# Designing a minibinder against a Clostridia phosphoribosyltransferase

Our target is a phosphoribosyltransferase from Clostridia bacterium.

Target sequence: MFQNRRQAGEKLLPKVGALLNPGEECIILAIPRGGVEVAEPLAAGLQAPLDVIIPRKLGAPNNPELAVGAITPDGTLLWNENLLTRLGLTYEKMQPVVEGALEELGQRTEMYRQARFFPDLQGKTVIVVDDGIATGFTLEAALKSIKKQQPGRVILAVPVGPAATIERYNTMLETVCLYAPEKFYAVGEFYRDFSPTTHEIVISILASHSPDQGSQKDKIM

Starting minibinder: MTYEELIEKAKEVLKNFDQEGPLMLVITLLLHGLQNSKDEEFTIKLTPEEYEEAFGEPPPEGADVTMTKEEAQDTLEILLEKMLERYEQ

Co-folded model of the target and the binder:
């Protein structure tokens, strides 16, 4: 369906733009890694700053593939309370997993941000972008973290996600989705090219669209 | 398939699919029980919807299921195939 993540972002742009008032300024927060490539055309077309929000799944201690929650770098937690209870897990048993996830997130954040500060979201229009929704935990944790920062408006923009999941998000916030099939296995099946986005690509895109663009290097070079 | 092949297949499915659906929750509980129970039998606690999804019939009395590890392996294999078949249709 989509040629690649950039094309998907190009197709999102007019639909997202149609939601904005004339002259409305916005900030784009992409979920790395693939979300950054989808977000780049939006940032360029809307002339908006682009940054990342980095959620991470929290796995059960003995089965890391079993996602029982998610966390963001600011320590915002989201738990699957029903699953925790069913697995006999307590918040106390989960603390080592939480601490490890925060450490890893700190390292990832430092890599991508390279001394830039996270933008002030208060009162702002925030557009949250990913390359698709497969599972809801990381996205919900990111949204919870964003909402705690009291933005004026939050828009979710994704090229693809399961129909039931997209319908659910539409009840919670403004949502733009280009394709919402009933049958959904993985985000990558909707892309002809779904090669892994590299850290270098993420860093390069953020540097091009950061609010702090216009560095001394242009004057020195 | 071997136990190890079954476990790895289950882990791959959990990685790639939404883990919040009824069928996926049963798969999650079976995998957890297989890998963490010290006893030959263990019990998974299900909602009536999850029971119907996994076994194709309403629960007879309560939705909890006690099974041997062999029964859990057989059930898990069936449910993984059911999950993949629904995806292909």
């Amino acid at each position: 369906m989509f040629q690649n993540r950039r094309q998907a972002g190009e197709k999102l742009l007019p639909k997202v733009g149609a939601l904005l008032n004339p002259g409305e300024e916005c900030i784009i927060l992409a979920i790395p890694r693939g979300g950054v490539e989808v977000a780049e055309p939006l940032a360029a077309g809307l002339q908006a700053p682009l940054d990342v929000i980095i959620p991470r799944k929290l796995g059960a201690p003995n089965n890391p593939e079993l996602a029982v929650g998610a966390i963001t770098p600011d320590g915002t937690l989201l738990w699957n309370e029903n699953l925790l209870t069913r697995l006999g897990l307590t918040y106390e048993k989960m603390q080592p997993v939480v601490e490890g996830a925060l450490e890893e997130l700190g390292q990832r954040t430092e890599m991508y941000r390279q001394a830039r500060f996270f933008p002030d979201l208060q009162g702002k229009t925030v557009i949250v972008v990913d390359d698709g929704i497969a599972t809801g935990f990381t996205l919900e944790a990111a949204l919870k973290s964003i909402k705690k920062q009291q933005p004026g408006r939050v828009i979710l923009a994704v090229p693809v996600g399961p129909a039931a999941t997209i319908e659910r998000y539409n009840t919670m916030l403004e949502t733009v989705c280009l394709y919402a099939p009933e049958k959904f296995y993985a985000v990558g099946e909707f892309y002809r090219d779904f090669s892994p986005t590299t850290h270098e690509i993420v860093i390069s895109i953020l540097a091009s669209h950061s609010p702090d663009q216009g560095s001394q290097k242009d004057k020195i070079m | 398939m071997t136990y190890e092949e079954l476990i790895e297949k289950a882990k791959e499915v959990l990685k790639n699919f939404d883990q919040e659906g009824p069928l996926m929750l049963v798969i999650t509980l079976l995998l957890h029980g297989l890998q963490n129970s010290k006893d030959e039998e263990f019990t998974i606690k299900l909602t009536p919807e999850e029971y119907e999804e996994a076994f194709g019939e309403p629960p007879p009395e309560g939705a909890d299921v006690t099974m041997t590890k062999e029964e859990a392996q057989d059930t898990l294999e069936i449910l993984l195939e059911k999950m993949l078949e629904r995806y292909e249709q």

Every structure and outcome here is computed rather than measured, and each effect comes from comparing predicted interfaces.

## Step 1: L29→Q

We begin in the binder's second helix with L29→Q, which is predicted to bind worse than the starting design, our first reference. The change replaces a hydrophobic side chain with a polar amide. Neither design has a reliable position on the target, so we have no contacts to explain the difference.

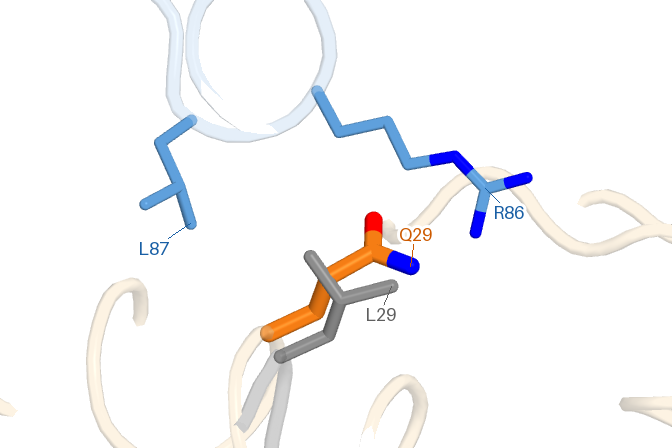
L29→Q with target R86 and L87, showing the old side chain in gray, the new one in orange and target residues in blue. Only one of the repeated predictions is pictured each time, with dashes for its possible hydrogen bonds; only those that persist from model to model count as bonds in the text.

## Step 2: L29→Y

At the same position, L29→Y scores below the reference. Tyrosine offers plenty of nonpolar surface, but it is bulkier than leucine and ends in a hydroxyl. The binder's placement remains uncertain, so we cannot say which property matters. L29 stays.

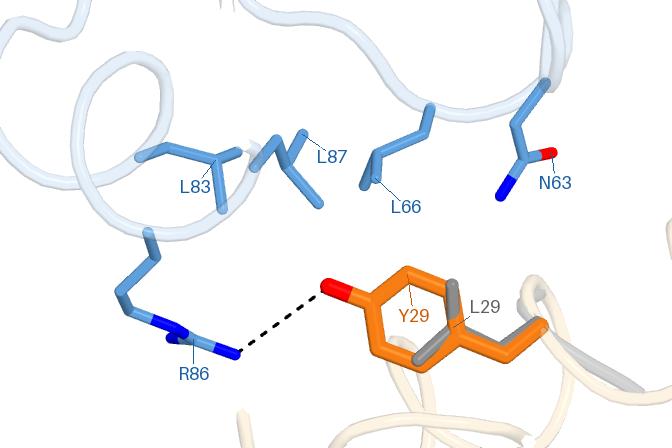
L29→Y with target N63, L66, L83, R86 and L87, the old binder overlaid on the new pose.

## Step 3: R86→Q

Now take the binder's own R86, in its fourth helix. With R86→Q, predicted affinity is essentially unchanged. Removing this positive charge leaves the docking as unresolved as before, and we keep the arginine.

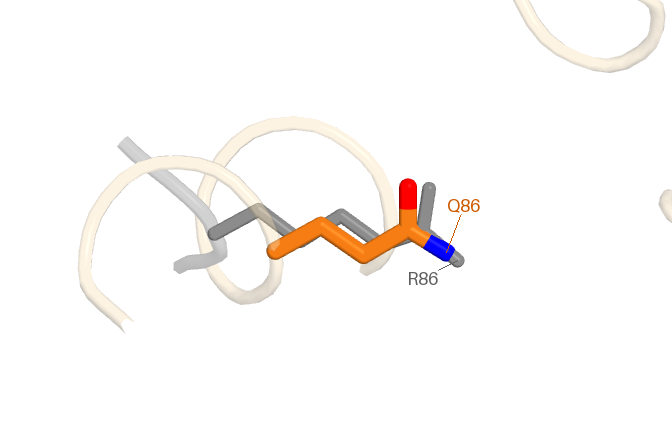
R86→Q on the binder, with no target residue near enough to draw.

## Step 4: E50→Y

In the binder's third helix, E50→Y is disfavored by the calculation. An acidic side chain gives way to a neutral aromatic ring, but neither version sits dependably on the target, and the cause stays open. The starting design remains the reference.

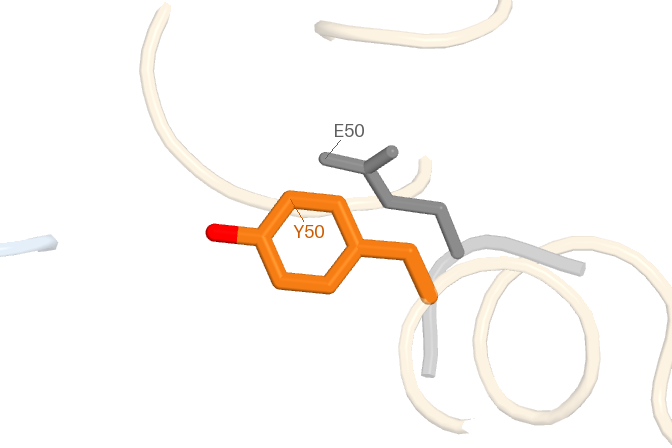
E50→Y, the old binder overlaid on the new pose, with no target residue within drawing range.

## Step 5: D18→V

D18→V, in the loop after the binder's first helix, is predicted to bind better. With aspartate, the binder has no settled placement. With valine it does: V18 nestles against target A134, F184 and Y185, and its backbone forms a hydrogen bond with the backbone of Y185.

Look at those partners, a methyl group and two aromatic rings. Burying a carboxylate there would mean stripping away its water with little in return, so a small hydrophobic side chain is probably the more natural fit. We carry V18 forward in a new reference.

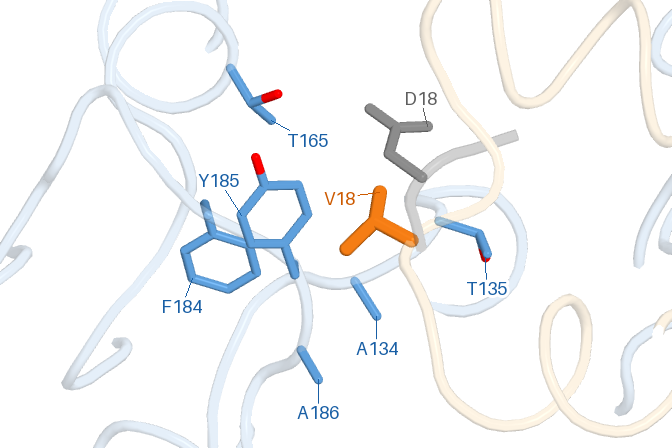
D18→V with target A134, T135, T165, F184, Y185 and A186.

## Step 6: L46→H

Predicted affinity is lower with L46→H, in another binder loop. The leucine only grazes target R86, yet with histidine the whole arrangement becomes uncertain. So slight a contact hardly explains this, though leucine may help support the binder's own fold. We keep L46.

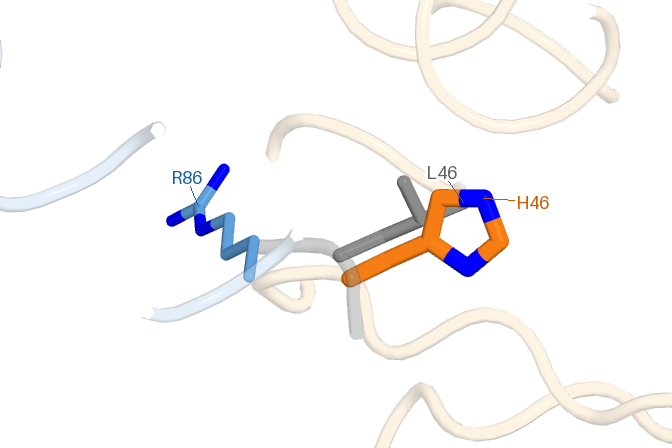
L46→H with target R86.

## Step 7: L29→N

Back in the second helix, L29→N is predicted to bind far more weakly. In the current reference, L29 rests against target R86, whose side chain has a hydrocarbon stretch below its charged tip. With asparagine, we lose any reliable docking.

Glutamine, tyrosine and asparagine have all fallen short here, and each adds a polar group and alters the shape. The position seems to prefer leucine's compact nonpolar surface, which we retain.

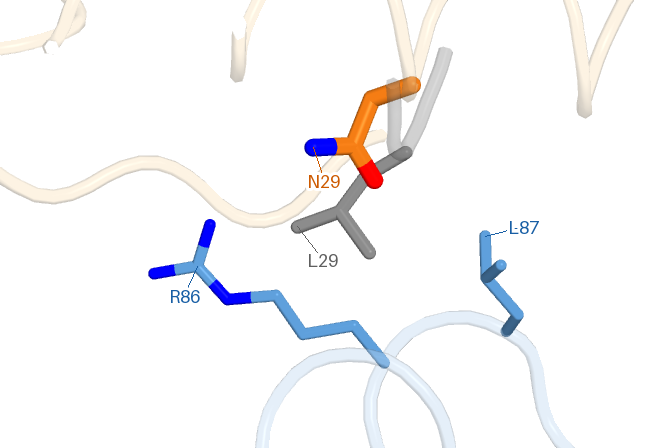
L29→N with target R86 and L87.

## Step 8: E20→L

Two residues along the binder loop from V18, E20→L scores below the reference. The glutamate lightly brushes target A134, T135 and T165, whereas the leucine variant has no well-defined placement. Perhaps this spot beside two threonines suits a polar residue, but such faint contacts cannot settle that. E20 stays.

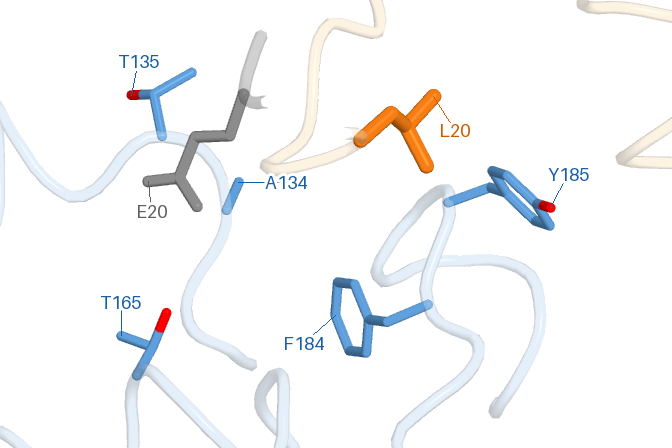
E20→L with target A134, T135, T165, F184 and Y185, the variant overlaid on the earlier design's pose.

## Step 9: F17→Y

In the same binder loop, F17→Y scores about level with the reference. Both rings lie against target Y185, and the added hydroxyl gains no new partner. The ring itself presumably does the work, and we continue with F17.

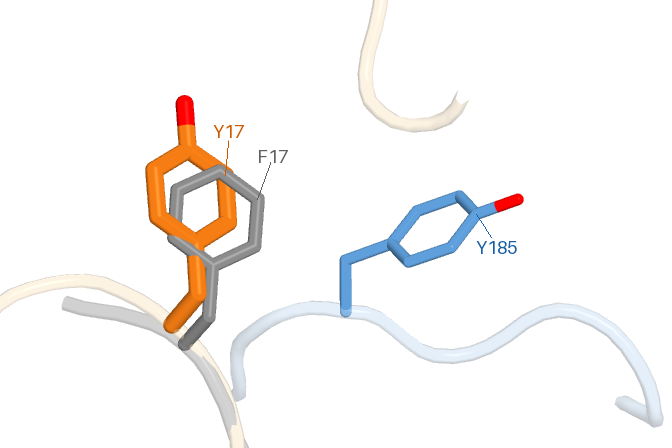
F17→Y with target Y185.

## Step 10: T28→M

T28→M, in the binder's second helix, is predicted to bind much more tightly. Threonine already touches target L66, and methionine keeps that partner. Elsewhere, binder L14 gains a contact with target E65.

Why might the effect be so large? Methionine is longer, more flexible and more hydrophobic, so it may mold more closely around L66. It also suits a helix better than threonine, which branches next to the backbone. Either property could help seat the binder against this target loop. The design with V18 and M28 becomes the reference.

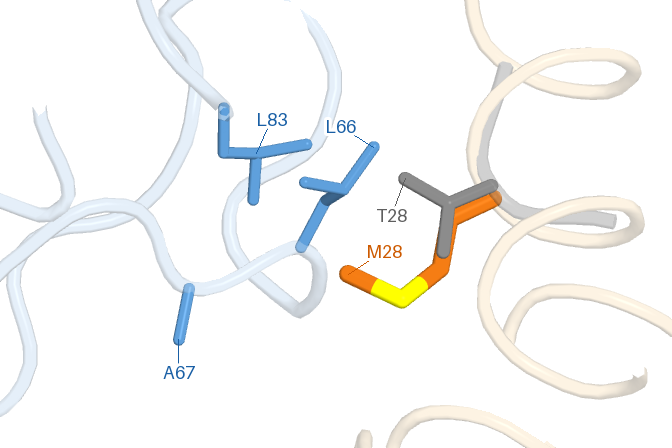
T28→M with target L66, A67 and L83.

## Step 11: L25→I

One helical turn earlier in the binder, L25→I leaves predicted affinity about where it is. Leucine skims target L83 and R86, while isoleucine skims only R86. The two are alike in size and hydrophobicity, and the altered branching appears to matter little. We stay with L25.

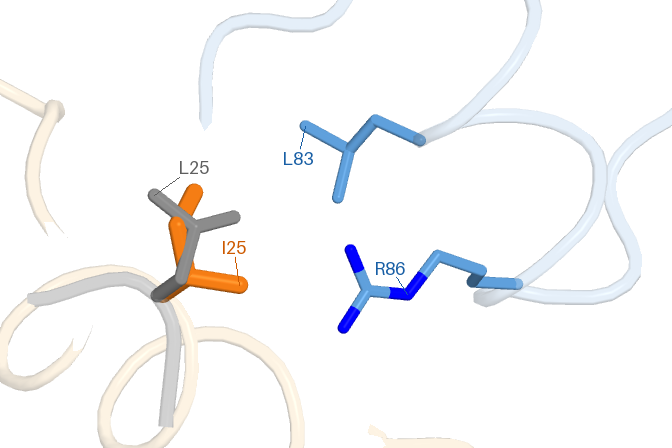
L25→I with target L83 and R86.

## Step 12: L25→N

L25→N is strongly disfavored by the calculation. Leucine's light contacts with target L83 and R86 disappear, and asparagine finds no lasting partner. Those contacts alone seem too small to explain the drop. Since isoleucine is tolerated, a hydrophobic residue may be needed to hold the binder's helix in position. The reference stands.

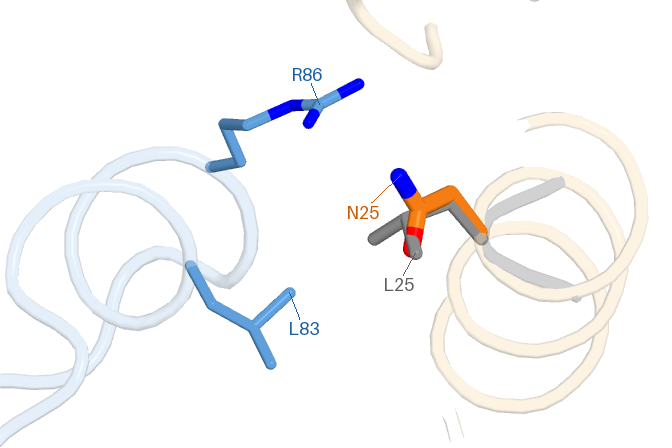
L25→N with target L83 and R86.

## Step 13: Q19→Y

We return to the binder loop for Q19→Y, where predicted affinity is much lower. Glutamine forms hydrogen bonds to the backbone of target E65 and A67. Tyrosine gives these up and leans on target Y185 instead, and binder L14 loses its contact with target L66.

A target loop can leave backbone groups exposed, and glutamine's amide can both donate and accept hydrogen bonds. An aromatic contact elsewhere is apparently a poor substitute, so Q19 remains.

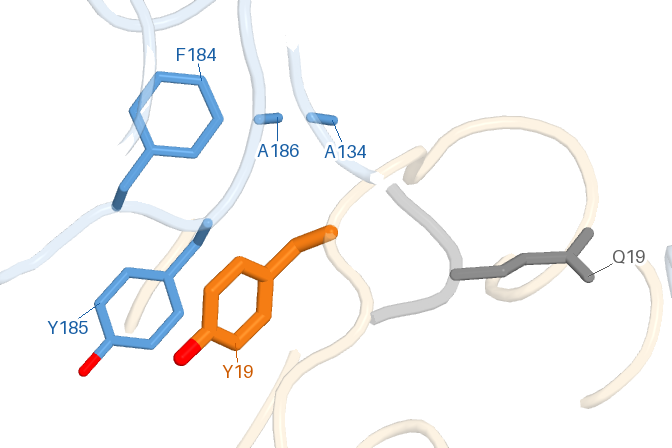
Q19→Y with target A134, F184, Y185 and A186, the old binder overlaid on the new pose.

## Step 14: K11→T

In the binder's first helix, K11→T scores above the reference. Lysine simply lies against target N63. Threonine forms a hydrogen bond with N63 and also touches target E65.

Notice that we remove a positive charge near a glutamate, but the lysine has no salt bridge to lose. A short side chain with a well-placed hydroxyl probably fits this polar loop better than a long, mobile one. T11 joins V18 and M28 in the reference.

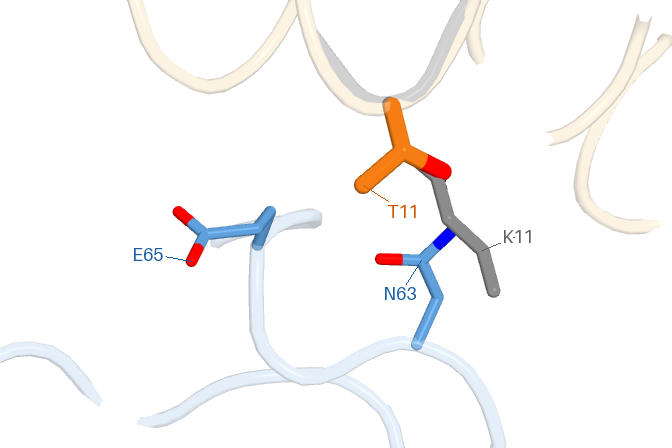
K11→T with target N63 and E65.

## Step 15: H32→W

H32→W, in the binder's second helix, is predicted to bind about as well as the reference. Histidine forms a hydrogen bond to the backbone of target L87 and sits against L87 and L89. Tryptophan preserves all of this and also reaches target A60, P61 and L66.

Meanwhile, binder T11 loses its hydrogen bond to target N63, and binder N36 no longer rests on target N62. The gains and losses plausibly cancel, and we keep H32.

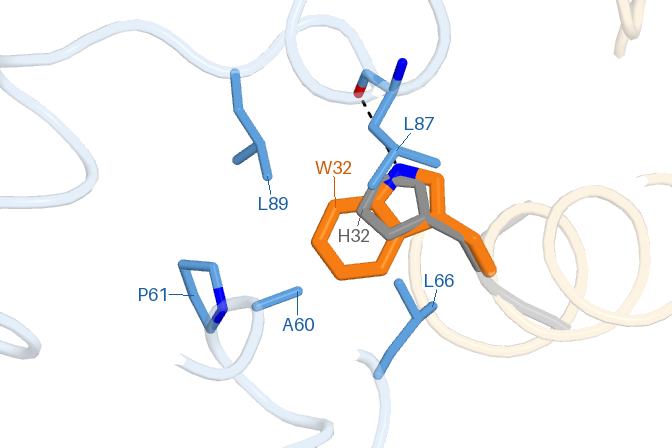
H32→W with target A60, P61, L66, L87 and L89.

## Step 16: Q19→V

With Q19→V in the binder loop, the design is predicted to bind far worse. Valine's side chain cannot make glutamine's hydrogen bonds to the backbone of target E65 and A67, and it touches target F184 instead. Other binder residues suffer too: T11 loses its hydrogen bond to target N63, L14 its contact with L66, and V18 its packing against Y185.

Both a large and a small replacement lose the same backbone bonds, which suggests that Q19 holds the surrounding interface in register. We leave it in place.

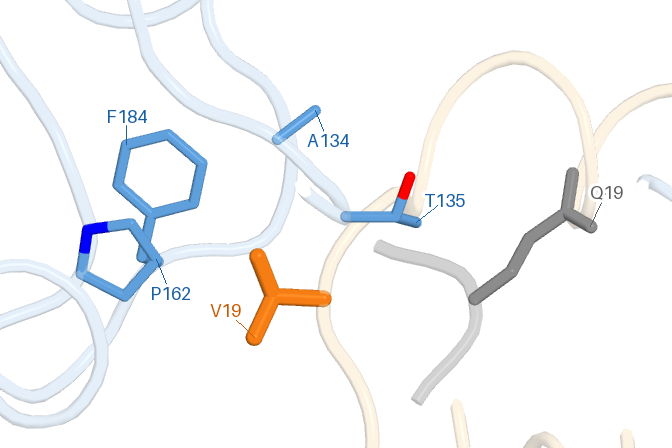
Q19→V with target A134, T135, P162 and F184, the old binder overlaid on the new pose.

## Step 17: H32→K

H32→K scores far below the reference. The binder's histidine contacts target L87 and L89 and bonds to the L87 backbone, but with lysine the complex can no longer be placed reliably. Histidine and tryptophan both offer a flat ring carrying a hydrogen-bond donor. Lysine can donate too, but its flexible, charged side chain likely sits poorly among leucines. H32 stays.

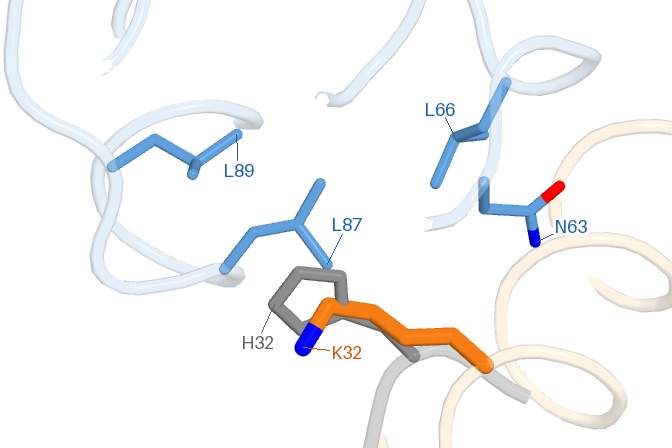
H32→K with target N63, L66, L87 and L89.

## The design with K11→T, D18→V and T28→M

The best design overall carries K11→T, D18→V and T28→M. It is predicted to bind far better than the start, and its modelled interface is well defined.

Final minibinder: MTYEELIEKATEVLKNFVQEGPLMLVIMLLLHGLQNSKDEEFTIKLTPEEYEEAFGEPPPEGADVTMTKEEAQDTLEILLEKMLERYEQ

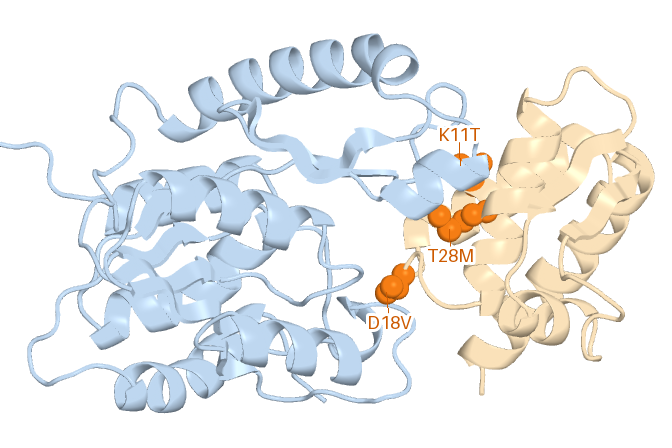
The final complex, with the target in pale blue, the binder in pale orange and the side chains that differ from the start as orange spheres.

## What this target wants from a binder

At the target patch formed by A134, F184 and Y185, the predictions favor a small hydrophobic residue at binder position 18, paired backbone to backbone with Y185. They also accept either phenylalanine or tyrosine at 17. Binder M83 and Y87 add further contacts with Y185.

Along the target loop from N62 to A67, they favor a mixture. Binder Q19 bonds to the exposed backbone, T11 bonds to N63, and M28 covers L66 together with L14. Binder Q35 and N36 supply hydrogen bonds to N63 and N62, although neither was varied.

Around target R86, L87 and L89, they favor leucine at binder position 29, leucine or isoleucine at 25, and a ring that can donate a hydrogen bond at 32. In the final model, binder E50 forms a salt bridge with target R86, and the backbone of binder K45 also bonds to that arginine.

The predictions argue against aspartate at binder position 18, lysine at 32, asparagine at 25 and the polar replacements tried at 29, and they prefer keeping E20, L46 and E50. Above all, they discourage trading Q19's hydrogen bonds for nonpolar contact. Hydrophobic side chains are favored where they meet hydrophobic partners, with polar ones placed to satisfy the target's loop.